Recognition of citrate lyase acyl carrier protein by a nanobody

A surface that mixes opposite charges with small apolar side chains poses a problem of placement: a partner must cover the apolar groups without stranding a charge. Citrate lyase acyl carrier protein from Bacillota presented such a site, largely helical and rich in glutamate and arginine. All structures and changes in binding described here were predicted, not measured.

Target sequence: MEIKKAAVAGTMESSDVYVEIKPASDIAVQIESVVAQQFGEEIERVVRQVLEENGVKGAHVSLNDKGAVECVIRARVETAIRRGEGERDQ

Starting nanobody: QLQLVETGGGLVKPGGSLRLSCVVSGFTSSDYLDAWVRQAPGKELEWVSVILSYNGRIKYEDSVKGRFTISTDNAKNTLYLQMSSLKPEDTAVYYCARHDLDDDSGKYWGQGTQVTVSS

Here is the predicted structure of the unmutated complex.
Amino acid sequence: MEIKKAAVAGTMESSDVYVEIKPASDIAVQIESVVAQQFGEEIERVVRQVLEENGVKGAHVSLNDKGAVECVIRARVETAIRRGEGERDQ
Amino acid sequence: QLQLVETGGGLVKPGGSLRLSCVVSGFTSSDYLDAWVRQAPGKELEWVSVILSYNGRIKYEDSVKGRFTISTDNAKNTLYLQMSSLKPEDTAVYYCARHDLDDDSGKYWGQGTQVTVSS
Repeated sequence: MEIKKAAVAGTMESSDVYVEIKPASDIAVQIESVVAQQFGEEIERVVRQVLEENGVKGAHVSLNDKGAVECVIRARVETAIRRGEGERDQ
Repeated sequence: QLQLVETGGGLVKPGGSLRLSCVVSGFTSSDYLDAWVRQAPGKELEWVSVILSYNGRIKYEDSVKGRFTISTDNAKNTLYLQMSSLKPEDTAVYYCARHDLDDDSGKYWGQGTQVTVSS
């Protein structure tokens, strides 16, 4: 998938993650997390895996994680990808 | 008003099976993530399985792959977790959860059902 516009998904609430995605020629992931010292590398790995699974080859992704479980992180990143792809909401 | 109600927990011997059910009512969004999440005594919440409404994609936590099956019956608004080959480490409170993907603040949890795997 191609990221064509900036998009966001998620919230800044406890146990959630706020995701921003923007068009780019490369992949870059920036993570702020309440557990970044312990789990920042794992969260980045999950984000990069979701990008790869969705065929995203160019995006800058920023996450602000307030302690989300992995499946929530995956869903919010996938939602941001769909919103940034320009997928039509009917 | 949206509600999630789990049933089907109980005591089972190692190698046994259980089917958990989660009835969802009062929900109107078409894009959502449904999940089974568990918490063992003294442990953090651990996701077990997820199903995405918009593409039907299913994911399992590695330790349950091949043993657990998530499914839905949309006519009954019910989410299932079929658990087979149960092990003592599967002992936990199991929750169903729904995250509305059209309304990012829409997060809903059931009350949990206890699963105990013990000889």

Numbering ran sequentially along each chain, without an antibody scheme. Each nanobody mutant was compared with the template, the best design up to that point.

The first mutant was Y54D+D102Y+D104Q. Y54 had contacted target E78 and R82, D102 had grazed R83, and D104 had lain against the target's A9 and G10 while pairing with R76 and R83. Computed against the template, the change was negative for binding. No reliable pose emerged, and the loss could not be assigned to one replacement.

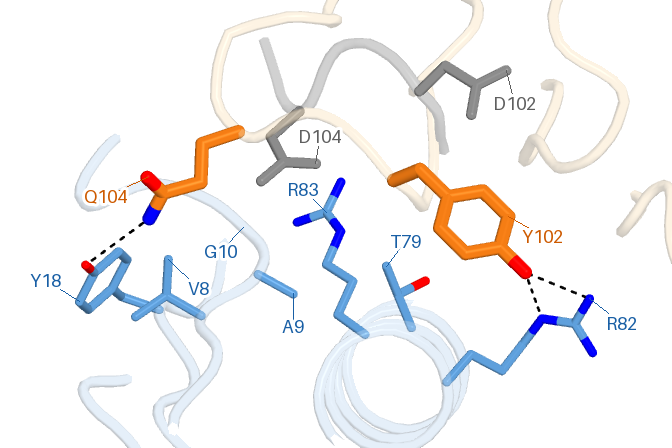
D104Q and D102Y near target G10, R82 and R83, with old side chains gray, new ones orange and target residues blue. Throughout, dashed lines are the polar contacts of just the one model drawn; the text counts only contacts that most of the models share.

K107D reversed a CDR3 charge that had paired with target E13 and D16, hydrogen-bonded to T11 and lain near R76. With it, the binder was predicted to hold the target less firmly. Its placement was uncertain; in this template, the lost pairings may have outweighed any relief from repulsion.

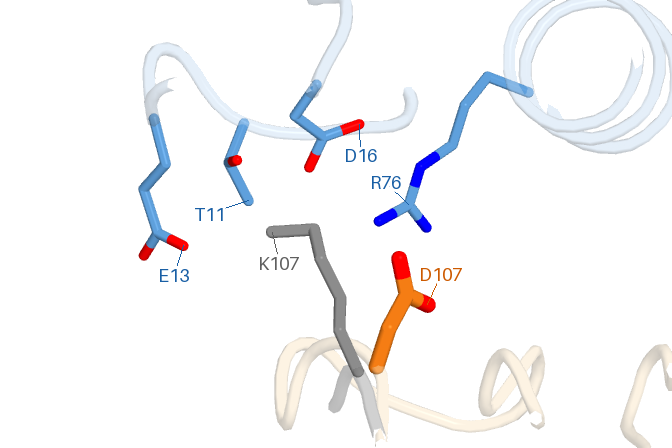
K107D overlaid on the template pose, near target T11, E13, D16 and R76.

In K59Y+L101F+D103E, K59 had sat near the like charge of target R74, L101 had made a backbone hydrogen bond to R83, and D103 had lacked a steady partner. Affinity was estimated to be lower than the template's. Without a dependable pose, the cause remained open.

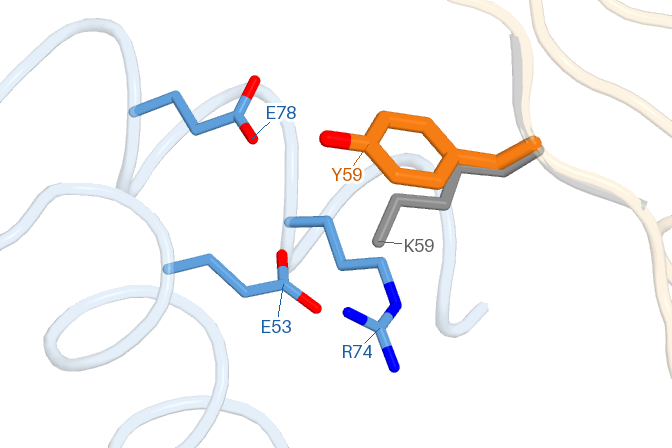
K59Y overlaid on the template pose, near target E53, R74 and E78.

L52Y enlarged a CDR2 residue that had only brushed target E78. Predicted binding was greatly improved, and this mutant became the template. Y52 packed against E78, while binder L33, A35 and L45 gained contacts with target R74, C71 and V69, respectively. The ring probably seated the nanobody better, although hydrogen bonds to target R83 and T11 were lost.

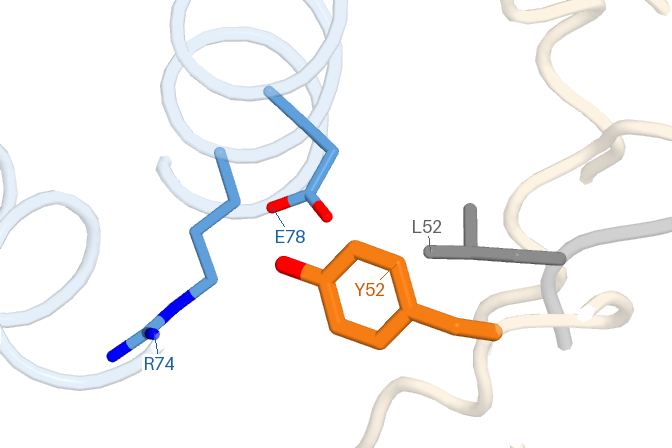
L52Y beside target R74 and E78.

Y54L+R57K+D102G altered Y54, which had hydrogen-bonded to target E78, R57, which had bridged E53 and E78, and D102, which had a backbone bond to R83. The computed result was strongly negative for binding. No pose could be trusted. Leucine lacked the hydroxyl, and lysine may have spanned two carboxylates poorly, but these effects were inseparable.

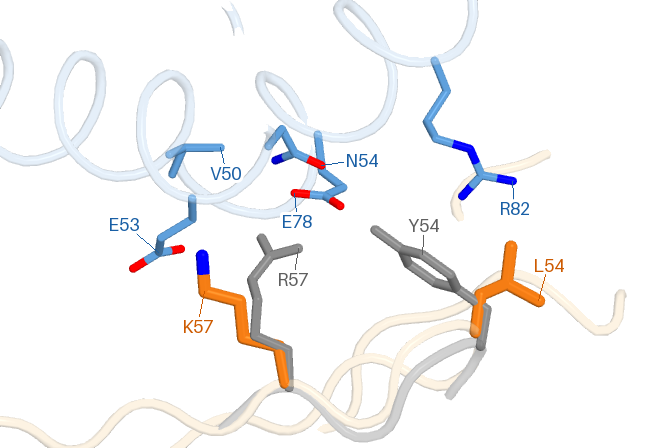
R57K and Y54L overlaid on the template pose, near target E53, E78 and R82.

K59G removed a CDR2 side chain that had paired with target E53 and rested against R74. The modelled binder held the target less firmly. Glycine made no lasting contact and nearby packing rearranged, suggesting that lysine's reach and charge had both been useful.

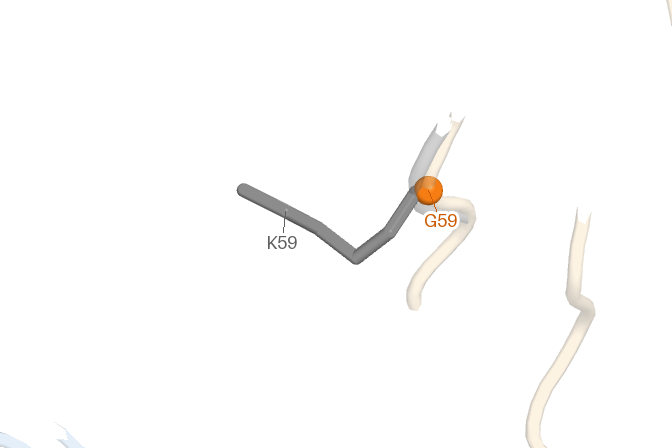
K59G, with the old binder overlaid on the new pose and no target residue close enough to draw.

R57S shortened the CDR2 arginine that had bridged target E53 and E78. Estimated affinity fell far below the template's. Serine found no steady partner, and the packing gained with L52Y disappeared. A short, neutral group apparently could not serve these acids.

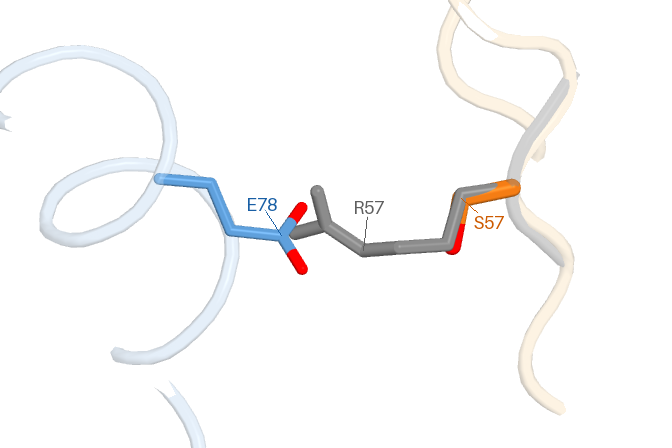
R57S near target E78, with the old binder overlaid on the new pose.

D104L replaced the CDR3 aspartate that had hydrogen-bonded to the backbone of target G10 and paired with R76 and R83. Predicted binding was severely impaired. The model gave no settled pose, but leucine, although similar in size, presumably left those polar partners unsatisfied.

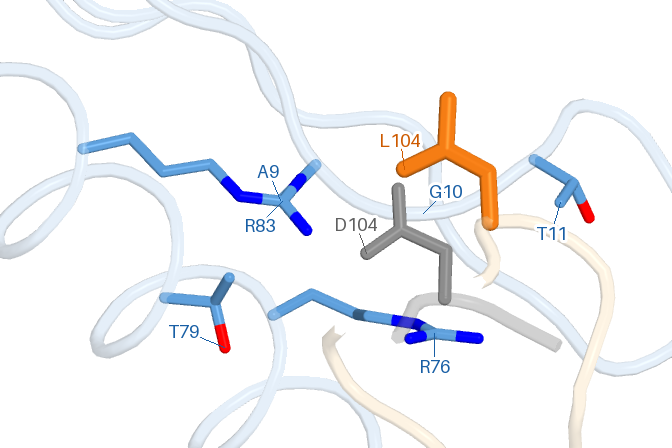
D104L among target A9, G10, R76 and R83.

In Y52H+L101I+D102R, Y52 had rested on target E78, L101 had contacted A75, E78 and T79, and D102 had bonded to R83. Computed against the template, the set was strongly negative for binding. Its geometry was unresolved; adding positive charge near the target's arginines was one possible cost.

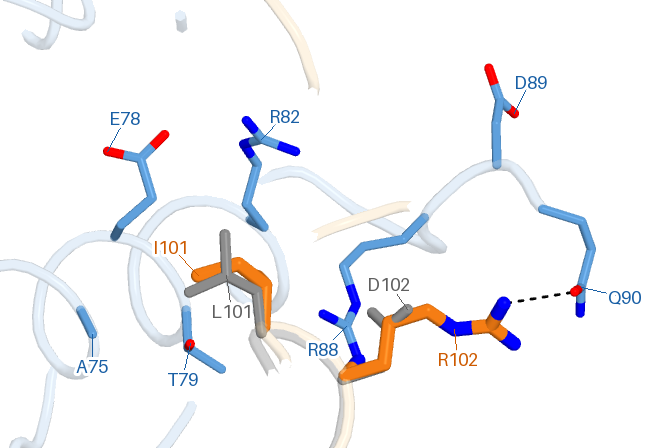
L101I and D102R near target A75, E78, T79 and R82.

A35F enlarged a CDR1 alanine that had touched target C71. With it, the binder was expected to hold the target more firmly, and the replacement was carried forward. F35 reached both C71 and V72, and binder Y52 gained packing on target A75, although binder W47 lost its hydrogen bond to E70. Fuller coverage of the apolar patch was the likely benefit.

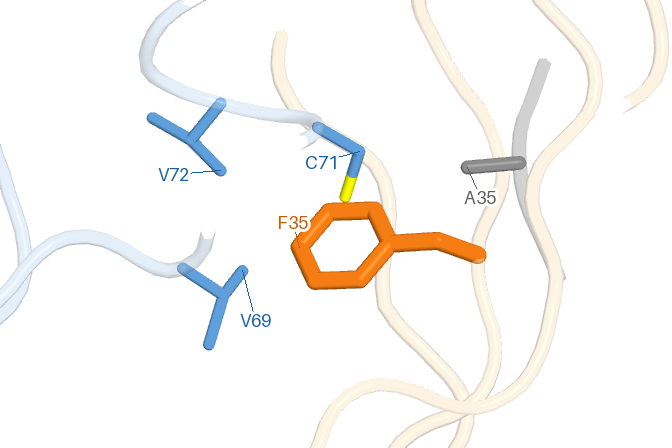
A35F beside target V69, C71 and V72.

K107D was then made in this template, where the lysine had again engaged target T11, E13 and D16. Affinity was estimated to be far lower. No reliable pose remained, suggesting that this arrangement also depended on the lysine's pairings.

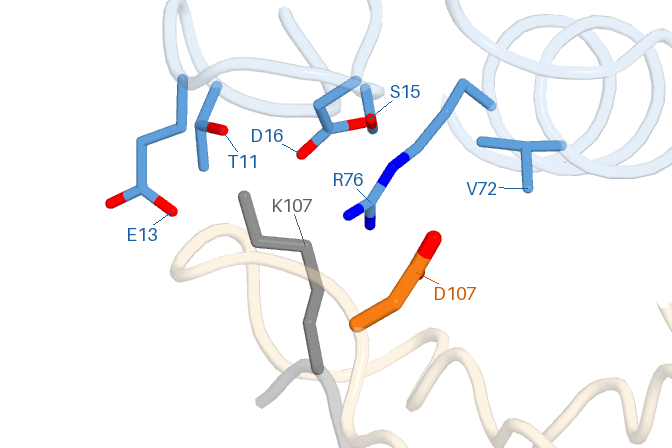
K107D overlaid on the template pose, near target T11, E13, D16 and R76.

Y54F removed the hydroxyl from a CDR2 ring that had lain against target R82. Modelled binding was greatly impaired. F54 kept that packing, while binder L33 lost touch with target C71. The hydroxyl had bonded to E78 in earlier templates, but the contacts here did not explain so large a loss.

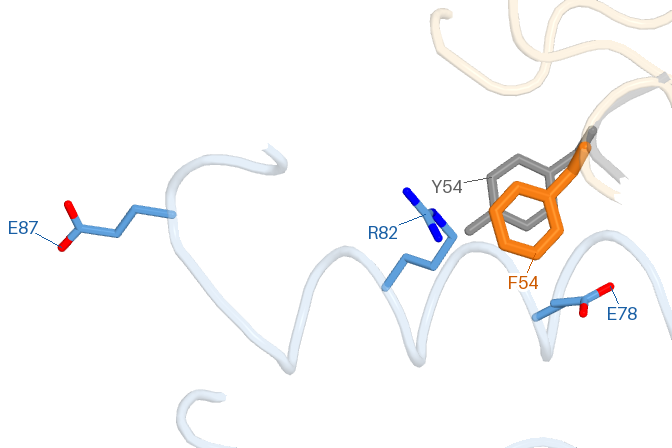
Y54F near target E78, R82 and E87.

Y52F+Y54F+K107D combined those two replacements with one at Y52, which had touched target A75 and hydrogen-bonded to the C71 backbone. The computed effect was strongly negative for binding. The complex could not be placed with confidence, and since Y54F and K107D had each been costly alone, the part played by Y52F was unknown.

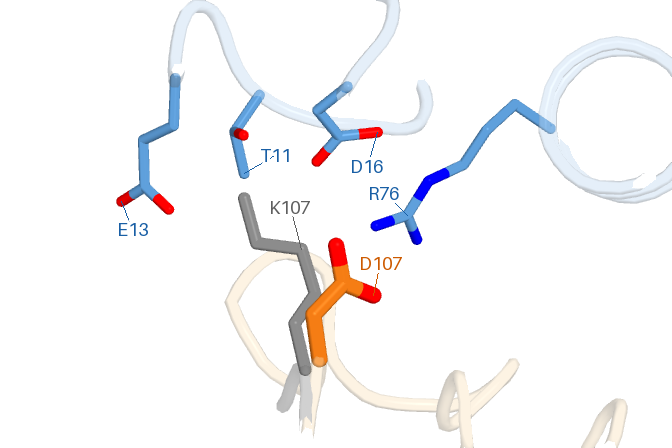
K107D from the triple mutant, overlaid on the template pose near target T11, E13, D16 and R76.

Y52M+R57N+D104V changed the same Y52, along with R57, paired with target E53, and D104, paired with R76 and R83. The binder was predicted to hold the target far less firmly. No credible pose was found; losing both charged groups was a plausible cause, consistent with the single mutants.

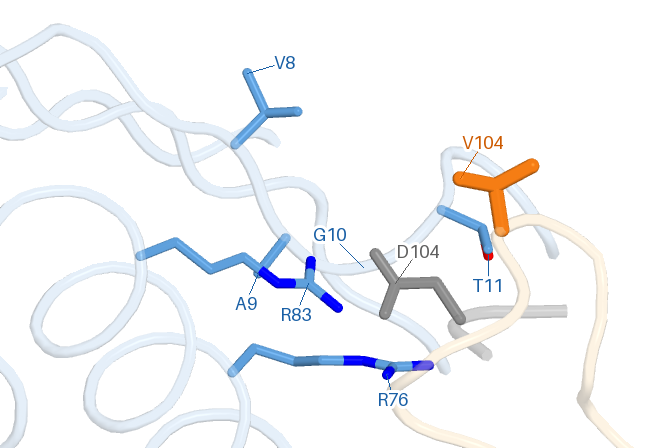
D104V among target A9, G10, R76 and R83.

R57S was revisited with the arginine now paired with target E53 and close to the like charge of R74. Estimated affinity was far below the template's. Serine again lacked a steady contact, so the salt bridge had probably been worth more than the repulsion cost.

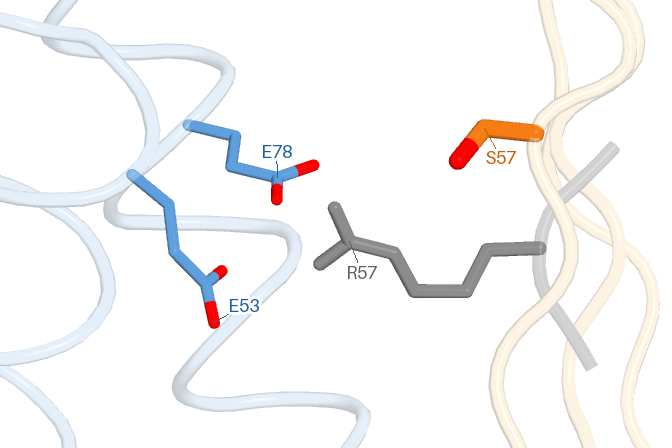
R57S near target E53 and E78.

In L33A+H99F+K107D, L33 of CDR1 had touched target C71 and A75, H99 of CDR3 had touched V72, and K107 had engaged T11, E13 and D16. Predicted binding was improved, and all three replacements were kept. The pose shifted: A33 made no steady contact, F99 covered target C71, V72 and A75, D107 paired with target R76, and binder D31 paired with R82. The alanine may have made room for the ring, and the shift may have given D107 its partner, but no replacement could be credited alone.

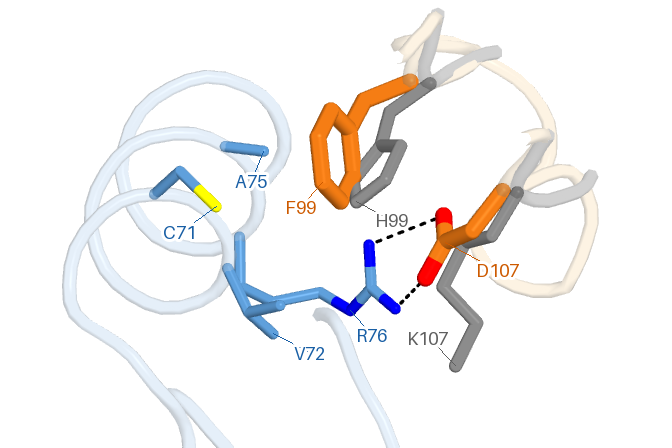
K107D and H99F near target C71, V72, A75 and R76, with the old binder overlaid on the new pose.

F99W+D102L+D104P altered F99 on the apolar patch, D102, now paired with target R82, and D104, bonded to G10, R76 and R83. Computed against the template, it was strongly negative for binding. No dependable pose emerged. Crowding by tryptophan, two lost charges and proline's backbone constraint could each have contributed.

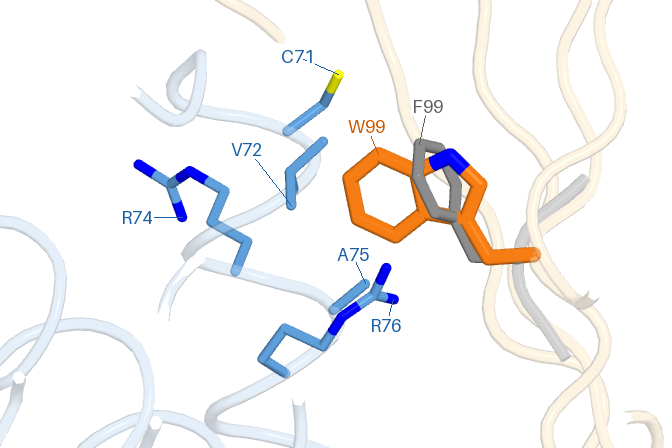
F99W overlaid on the template pose, near target C71, V72 and A75.

The best design overall carried L33A+A35F+L52Y+H99F+K107D. Its predicted binding ranked far above that of the start, and its interface was modelled with moderate confidence.

Final nanobody: QLQLVETGGGLVKPGGSLRLSCVVSGFTSSDYADFWVRQAPGKELEWVSVIYSYNGRIKYEDSVKGRFTISTDNAKNTLYLQMSSLKPEDTAVYYCARFDLDDDSGDYWGQGTQVTVSS

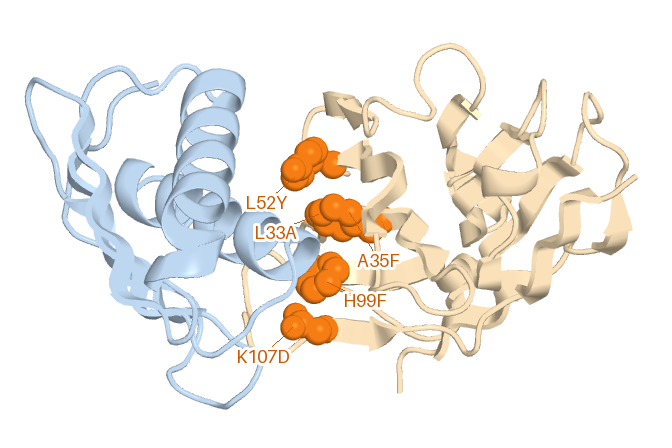
The final complex, with the target pale blue, the binder pale orange and side chains that differ from the start as orange spheres.

The predictions favored an aromatic center surrounded by matched charges. Binder F35 and F99 covered the patch around target C71, V72 and A75, beside a small residue at binder position 33 and with support from framework V37 and W109. Tyrosines at binder positions 52 and 54 suited target E78 and R82. Long basic side chains at 57 and 59 met target E53, with R57 also reaching E78, while binder aspartates at 31, 102, 104 and 107 faced the target's arginines.

The models disfavored shortening binder R57 or K59, removing the Y54 hydroxyl, and making D104 apolar. The preferred charge at 107 depended on context: aspartate was unfavorable alone and was retained only alongside L33A+H99F, in a pose where it reached target R76.